# Mutating an antibody against ThiS

The target is the thiamine biosynthesis protein ThiS from Thermodesulfobacteriota.

Target sequence: MDIICNGEQKNISPLTTLQDLALTLGLNPRGIVAELNGKIVEHGSFAEHTLREGDRVELIRFVGGG

Starting antibody Fv, numbered sequentially along each chain: VH: EVQLVESGGGLVQPGGSLRLSCAASGFTIENKDIHWVRQAPGKGLEWVARIYPLVSYARYADSVKGRFTISADTSKNTAYLQMNSLRAEDTAVYYCAKEVVTRKLLGFDVWGQGTLVTVSS VL: DIQMTQSPSSLSASVGDRVTITCRASQDLYDGNNYDLAWYQQKPGKAPKLLIYWASRLQSGVPSRFSGSGSGTDFTLTISSLQPEDFATYYCQQAYDMPWTFGQGTKVEIK

Computed backbone of the complex, before any changes:
């Protein structure tokens, strides 16, 4: 299924969570925040958010941490 | 007691600038989604901007993009809306509001009392 | 942008009447778990107050005469027995996708 992640289309498997997406992209979930369709999601909740066709995700790194 | 208090409203000429403040008490804004929503006199509600202070992540309505800047100072537990190039249609009561950043909690559960901005010659 | 259309624009009712306000979204508001729709009450000169979230969940401290229902694109706020303090304007709001958008409002006047 297709999503938009940080402005780019990505094809992902069904039942992929925000946690799975972050890890697949080589990101540490504790070092980022997500915006899923406008809603802020903190890393502690990533595993509870299963992505759906057409979802828009922004993965945002903490400012100043590099 | 959880509270938001806006300040900084007033009368300004078209093309002018104002900075609004939204001071929070009873909670820390760093990990809260803070929004500005405005209401023109006798009109409905219009979402303006949001910031998630922890990562300084901001989004804007198209009507204000490029003219307004939302920011936060977590040491003062305060969010700001810098409004530049003001137009008559920006005349409104400006509310700040909090959305809980957990899971899928919905809606603005805490609002300030609002501050009036009048843009007039 | 998701358009939110309320009806009616205004209504007059007597104390004790059942009042129904509708809200229609230009697209389905289901997020996979909940409908991302909220209802607010606003009295003159005051900030909006959250009444209902997730289309049907009553916010803490809101009287039980308020209820929300609906699914997909069509939602309803009901006041089961109108009280004098319910004179206000009511707004629906979607939080499904940015920009967050509100209905035009429904003014409820007490006869």

All structures and binding effects described here are computed rather than measured.

## Round 1

The binder receives heavy Arg50Met and light Tyr30Gly, and its predicted grip loosens sharply. Heavy Arg50 forms a salt bridge with target Glu35, hydrogen-bonds to the target's Gly38 backbone and rests against its Ile40, while light Tyr30 bonds through its backbone to target Arg52. The variant has no reliable pose. Methionine cannot supply arginine's polar bonds, but either mutation could be responsible, and both are dropped.

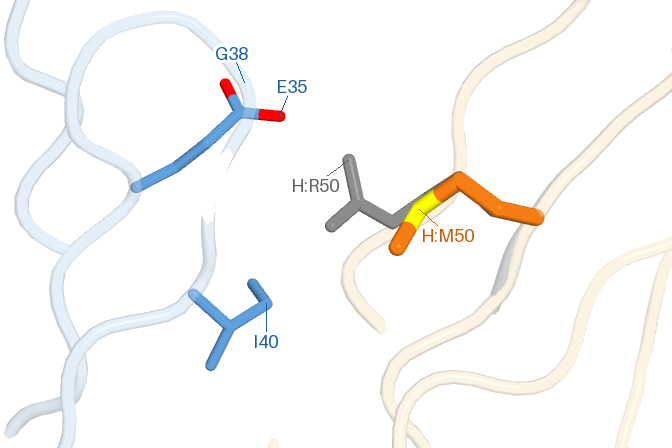
Heavy Arg50Met, overlaid on the earlier pose near target Glu35, Gly38 and Ile40, with the old side chain gray, the new one orange and target residues blue. The close-ups each come from a single predicted structure, whose polar contacts are dashed; the text follows the consensus of the predictions, so the two can differ.

## Round 2

Carrying heavy Leu106Asp and light Ala95Ser, the binder is predicted to outperform the starting design. The leucine has no steady contact, whereas the aspartate forms a salt bridge with target Lys39. The serine keeps alanine's backbone hydrogen bond to that lysine and adds another. Heavy Val101 also shifts from target Ile40 and Glu42 onto Lys39. Extra polar partners probably suit the lysine's positive charge, and both mutations are kept.

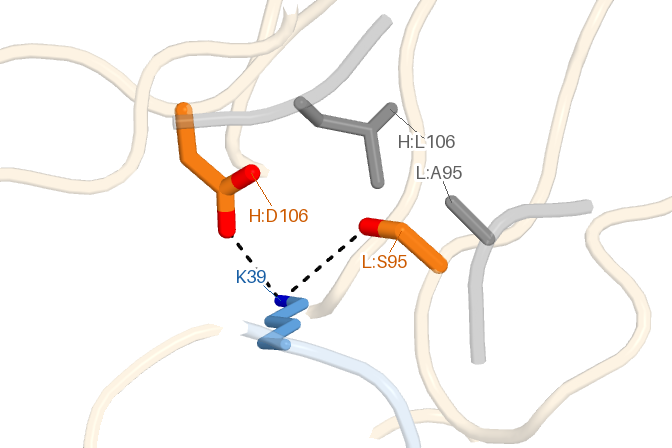
Light Ala95Ser and heavy Leu106Asp beside target Lys39.

## Round 3

With heavy Asn31His and Tyr52Gln plus light Asp31Gly and Ser95Thr in place, predicted binding falls steeply. Before the change, heavy Tyr52 lies against target Val33 and Ile40 and hydrogen-bonds to target Glu42, which heavy Asn31 only grazes. Light Asp31 and Ser95 bond to target Arg52 and Lys39, respectively. No dependable pose emerges to show which change matters, and none is kept.

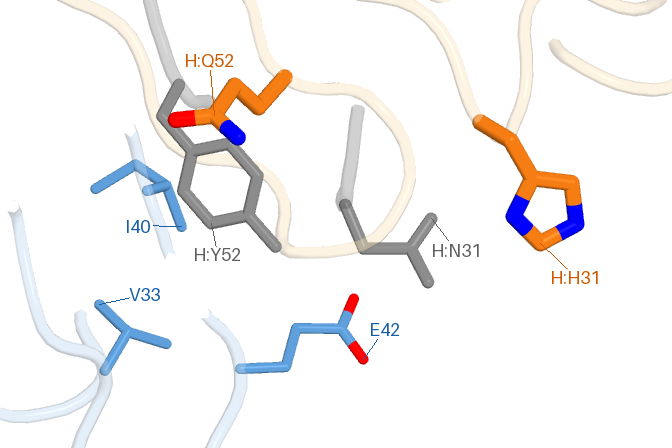
Heavy Tyr52Gln and Asn31His with target Val33, Ile40 and Glu42.

## Round 4

The binder is altered by heavy Arg50Ile, Leu54Tyr and Val55Ala and light Ser95Met. Its modelled grip weakens greatly, so the set is discarded. The changes remove the charge facing target Glu35 and the hydroxyl beside target Lys39, and reshape the hydrophobic pair covering target Ile60 and Phe62. With no trustworthy pose, these effects cannot be separated.

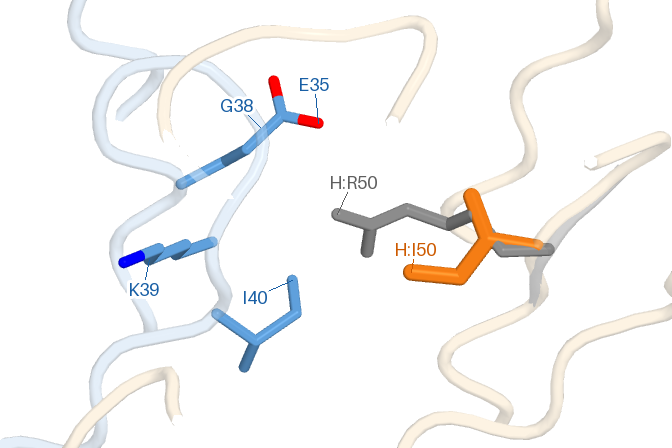
Heavy Arg50Ile, overlaid on the earlier pose near target Glu35, Gly38, Lys39 and Ile40.

## Round 5

A variant carrying light Trp100Arg is expected to bind better than the best design so far, and takes its place. Tryptophan leans on target Gly38 and Lys39, whereas arginine hydrogen-bonds to the Gly38 backbone, and light Asp36 now presses against that lysine. Glycine has no side chain to pack around, so a donor reaching its backbone may be the better partner.

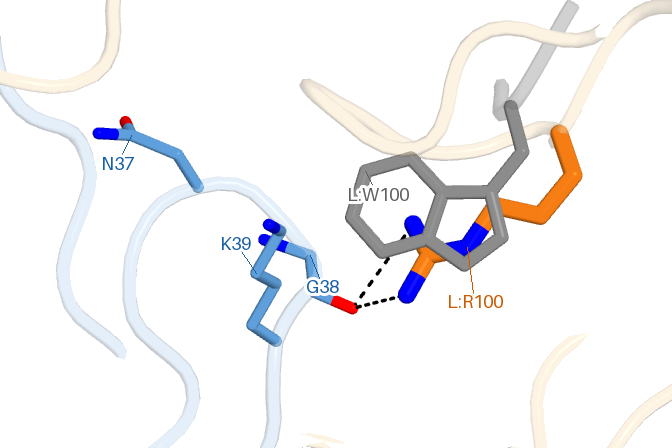
Light Trp100Arg with target Asn37, Gly38 and Lys39.

## Round 6

With light Arg100Tyr, computed binding drops heavily, and the arginine stays. The variant cannot be placed convincingly on the target. A rigid ring probably cannot reproduce arginine's bond to the backbone of target Gly38, though the earlier tryptophan shows that an aromatic residue can fit here.

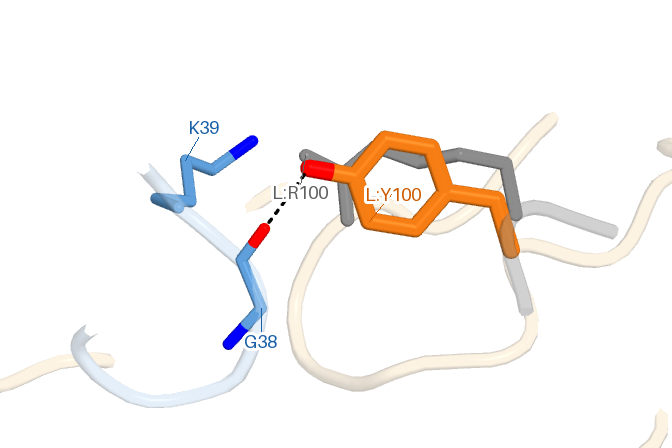
Light Arg100Tyr with target Gly38 and Lys39.

## Round 7

Light Gly32Asn loosens the predicted grip and is set aside. Both residues merely brush target Arg52, but the neighbors suffer: light Tyr30 and Asp31 lose their backbone bonds to that arginine, and light Asp36 stops packing against target Lys39. Glycine may allow a loop shape that larger residues resist.

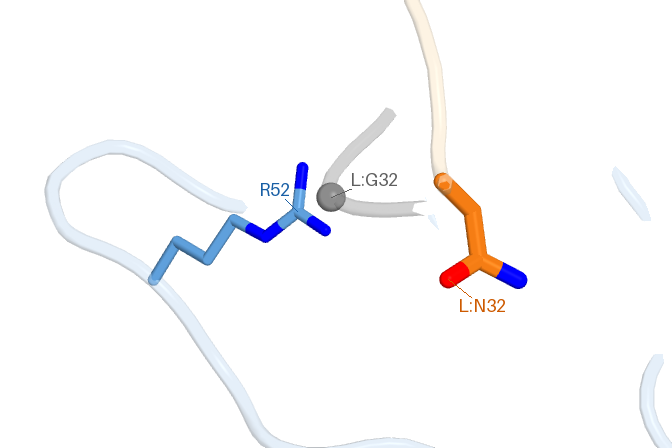
Light Gly32Asn beside target Arg52.

## Round 8

Carrying heavy Asn31Lys, Arg50Ser and Arg103Trp and light Asp31Asn, the binder is predicted to fall far short of the best design so far, which stands. The two heavy-chain arginines form salt bridges with target Glu35 and Glu48, and neither replacement is charged. That is a plausible cause, but four changes and no reliable pose leave it unproven.

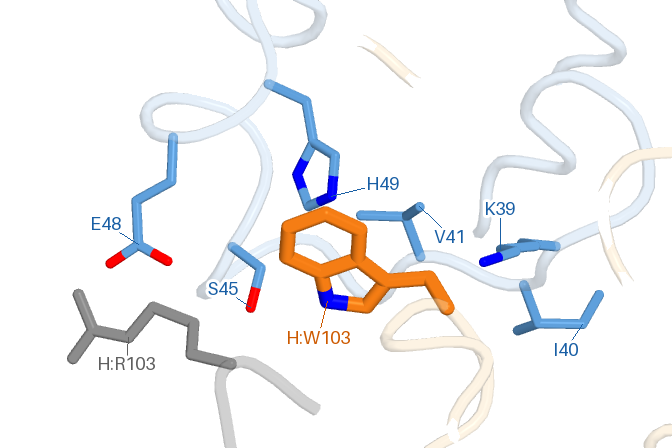
Heavy Arg103Trp, overlaid on the earlier pose near target Lys39, Ser45, Glu48 and His49.

## Round 9

With heavy Tyr57Met, predicted binding stays about level, and tyrosine is retained. Methionine gives up the hydrogen bond to target Glu35 but still lies against the target's Glu35, Ile40 and Ile60. This suggests that covering the surface matters more here than the hydroxyl does.

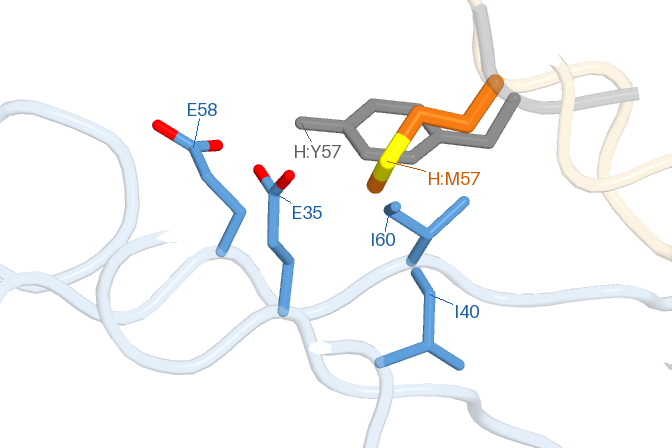
Heavy Tyr57Met with target Glu35, Ile40, Glu58 and Ile60.

## Round 10

The binder is altered by heavy Arg50Tyr, which weakens its modelled hold and is not kept. Tyrosine hydrogen-bonds to target Glu35, but the salt bridge goes, as do the contacts with target Gly38 and Ile40. Heavy Asp33 now meets that isoleucine, while heavy Arg103 loses its packing against target Glu48. One neutral bond seems a poor substitute for arginine's charge and reach.

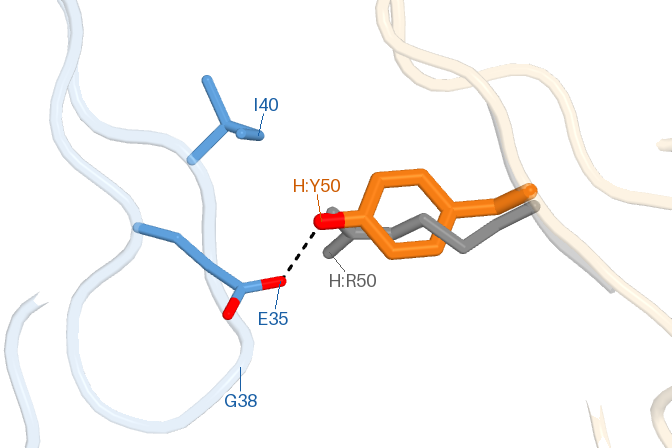
Heavy Arg50Tyr with target Glu35, Gly38 and Ile40.

## Round 11

Carrying heavy Asp33Asn, the binder is predicted to surpass the best design so far, and replaces it. Aspartate scarcely reaches target Ile40, whereas asparagine settles against it. Light Tyr96 also gains a backbone-to-backbone hydrogen bond with target Gly38. A neutral amide is probably easier than a charge to bury beside a hydrophobic side chain.

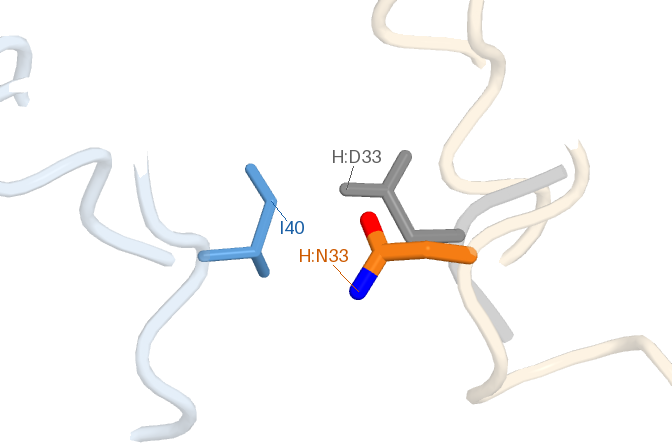
Heavy Asp33Asn beside target Ile40.

## Round 12

With heavy Tyr57Gly, computed binding plunges, so tyrosine stays. Glycine keeps none of the ring's contacts with target Glu35, Ile40 and Ile60, and both heavy Arg50 and light Tyr96 lose their bonds to the backbone of target Gly38. Since methionine is tolerated, missing bulk is the likely cause.

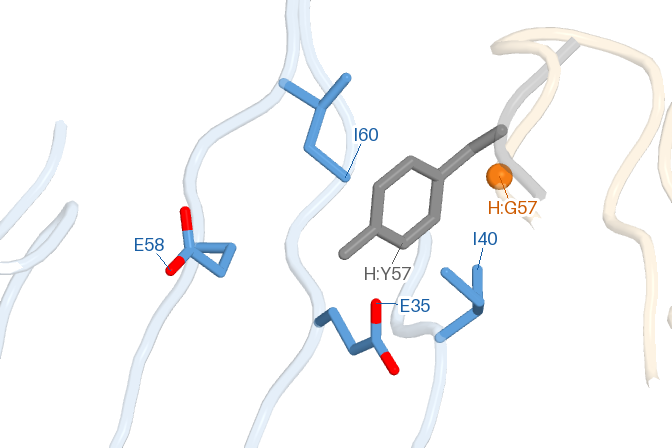
Heavy Tyr57Gly with target Glu35, Ile40, Glu58 and Ile60.

## Round 13

Light Gly32Leu slackens the predicted grip and is dropped. Leucine only skims target His49 and Arg52. Meanwhile, light Tyr30 loses its bond to that arginine, and target Lys39 loses both the salt bridge from heavy Asp106 and the packing from light Asp36. Polar and hydrophobic replacements both disturb nearby contacts, suggesting that the loop needs glycine's flexibility or small size.

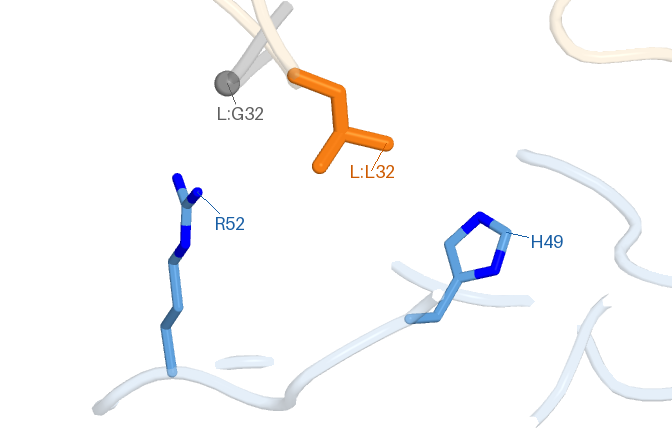
Light Gly32Leu near target His49 and Arg52, with the earlier binder overlaid on the new pose.

## Round 14

A variant with heavy Leu54Pro, Val55Gly and Val100Ser and light Ser95Asp is expected to bind far less well than the best design so far, and is abandoned. The proline still meets target Phe62, but the glycine hardly does and loses target Ile60. Heavy position 100 has no steady contact either way. The aspartate trades serine's hydrogen bonds for a salt bridge with target Lys39. Heavy Val101 gains contact with target Ile40 and Glu42, while heavy Arg50 and light Met98 let go of target Gly38. The losses apparently outweigh the gains, though no single mutation can be blamed.

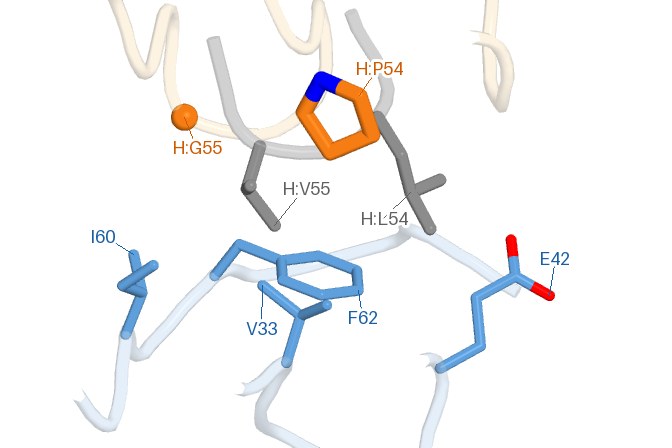
Heavy Val55Gly and Leu54Pro with target Val33, Glu42, Ile60 and Phe62.

## Round 15

With light Gly32Ser, Ser95Ala, Asp97Phe and Arg100Asn, predicted binding falls sharply, and all four are left behind. They replace the loop glycine, the hydroxyl serving target Lys39, the charge paired with target Arg56 and the long donor reaching target Gly38. Any could contribute, and there is no credible pose to distinguish them.

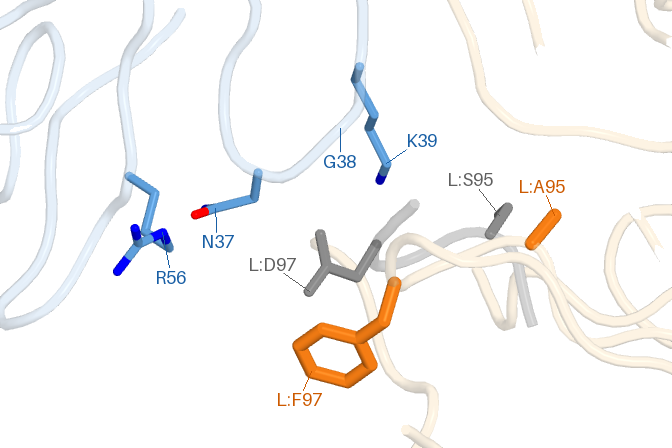
Light Asp97Phe and Ser95Ala with target Asn37, Gly38, Lys39 and Arg56.

## Round 16

The binder is altered by heavy Glu30Ile, Leu105Glu and Phe108Met and light Tyr35Asn. Its predicted grip tightens, and all four are carried forward. None of these positions steadily touches the target before or after, and light Ser95 even loses its backbone bond to target Lys39. The contacts do not explain the gain.

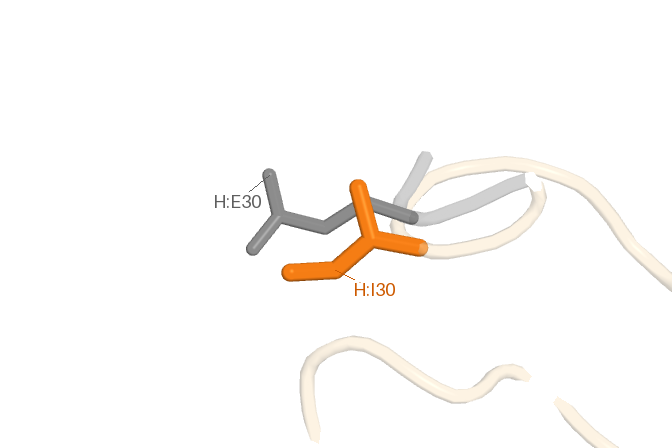
Heavy Glu30Ile, with no target residue close enough to be drawn.

## Round 17

Carrying light Asn33Ser, the binder is predicted roughly to match the best design so far, which stands. Asparagine only grazes target Glu48 and His49, and serine makes no steady contact, so there seems to be little to lose here.

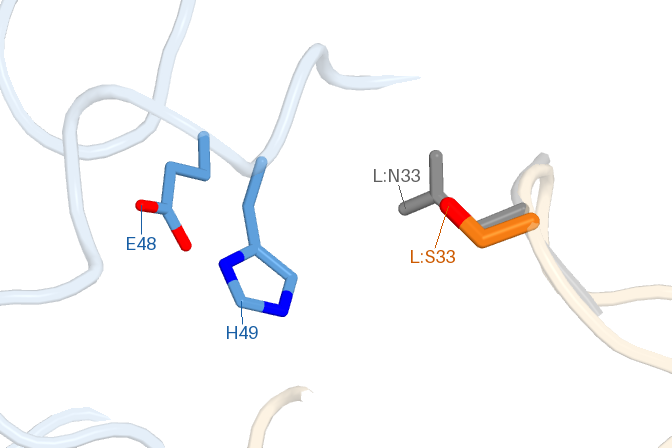
Light Asn33Ser with target Glu48 and His49.

## Round 18

With heavy Tyr52Gln alone, computed binding drops steeply, no reliable pose remains, and tyrosine is kept. Its ring covers target Val33, Ile40 and Glu42 while it hydrogen-bonds to that glutamate. Glutamine can form hydrogen bonds but lacks the broad hydrophobic face that this site probably needs. This mutation could by itself account for round 3.

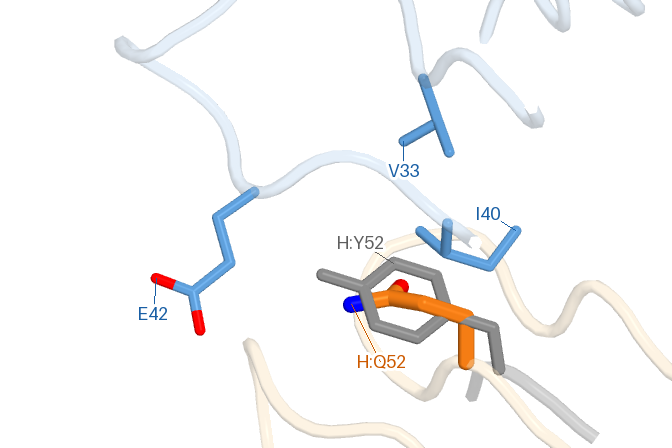
Heavy Tyr52Gln with target Val33, Ile40 and Glu42.

## The final design and its target

The best design comes from round 16 and is predicted to bind far better than the start, with a confidently modelled interface. It carries heavy Glu30Ile, Asp33Asn, Leu105Glu, Leu106Asp and Phe108Met, and light Tyr35Asn, Ala95Ser and Trp100Arg.

Final sequence: VH: EVQLVESGGGLVQPGGSLRLSCAASGFTIINKNIHWVRQAPGKGLEWVARIYPLVSYARYADSVKGRFTISADTSKNTAYLQMNSLRAEDTAVYYCAKEVVTRKEDGMDVWGQGTLVTVSS VL: DIQMTQSPSSLSASVGDRVTITCRASQDLYDGNNNDLAWYQQKPGKAPKLLIYWASRLQSGVPSRFSGSGSGTDFTLTISSLQPEDFATYYCQQSYDMPRTFGQGTKVEIK

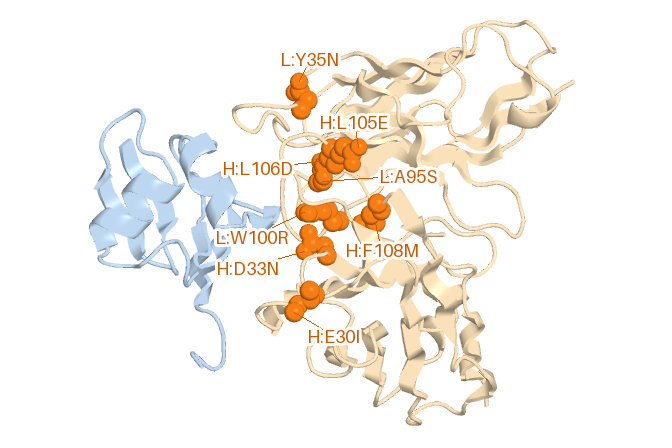
The final complex, with the target pale blue, the binder pale orange and side chains that differ from the start as orange spheres.

The predictions favor hydrophobic cover over the target's Val33, Ile40, Ile60 and Phe62. That means an aromatic ring at heavy 52, a bulky tyrosine or methionine at heavy 57, and neutral asparagine over aspartate at heavy 33. Heavy Leu54 and Val55 complete the cover, though neither is tested alone.

Around this patch, the models favor complementary charges, most clearly heavy Arg50 against target Glu35. Heavy Arg59 joins it, heavy Arg103 pairs with target Glu48, and light Asp97 pairs with target Arg56. Target Lys39 takes acidic or hydroxyl partners from heavy Asp106, light Asp36 and light Ser95. The backbone of target Gly38 suits long donors at heavy 50 and light 100, while light Gly32 appears to help its loop bond to target Arg52.

The predictions argue against removing the charge at heavy 50, trading the ring at heavy 52 for an amide, stripping the bulk from heavy 57, enlarging light Gly32, or replacing light Arg100 with an aromatic residue.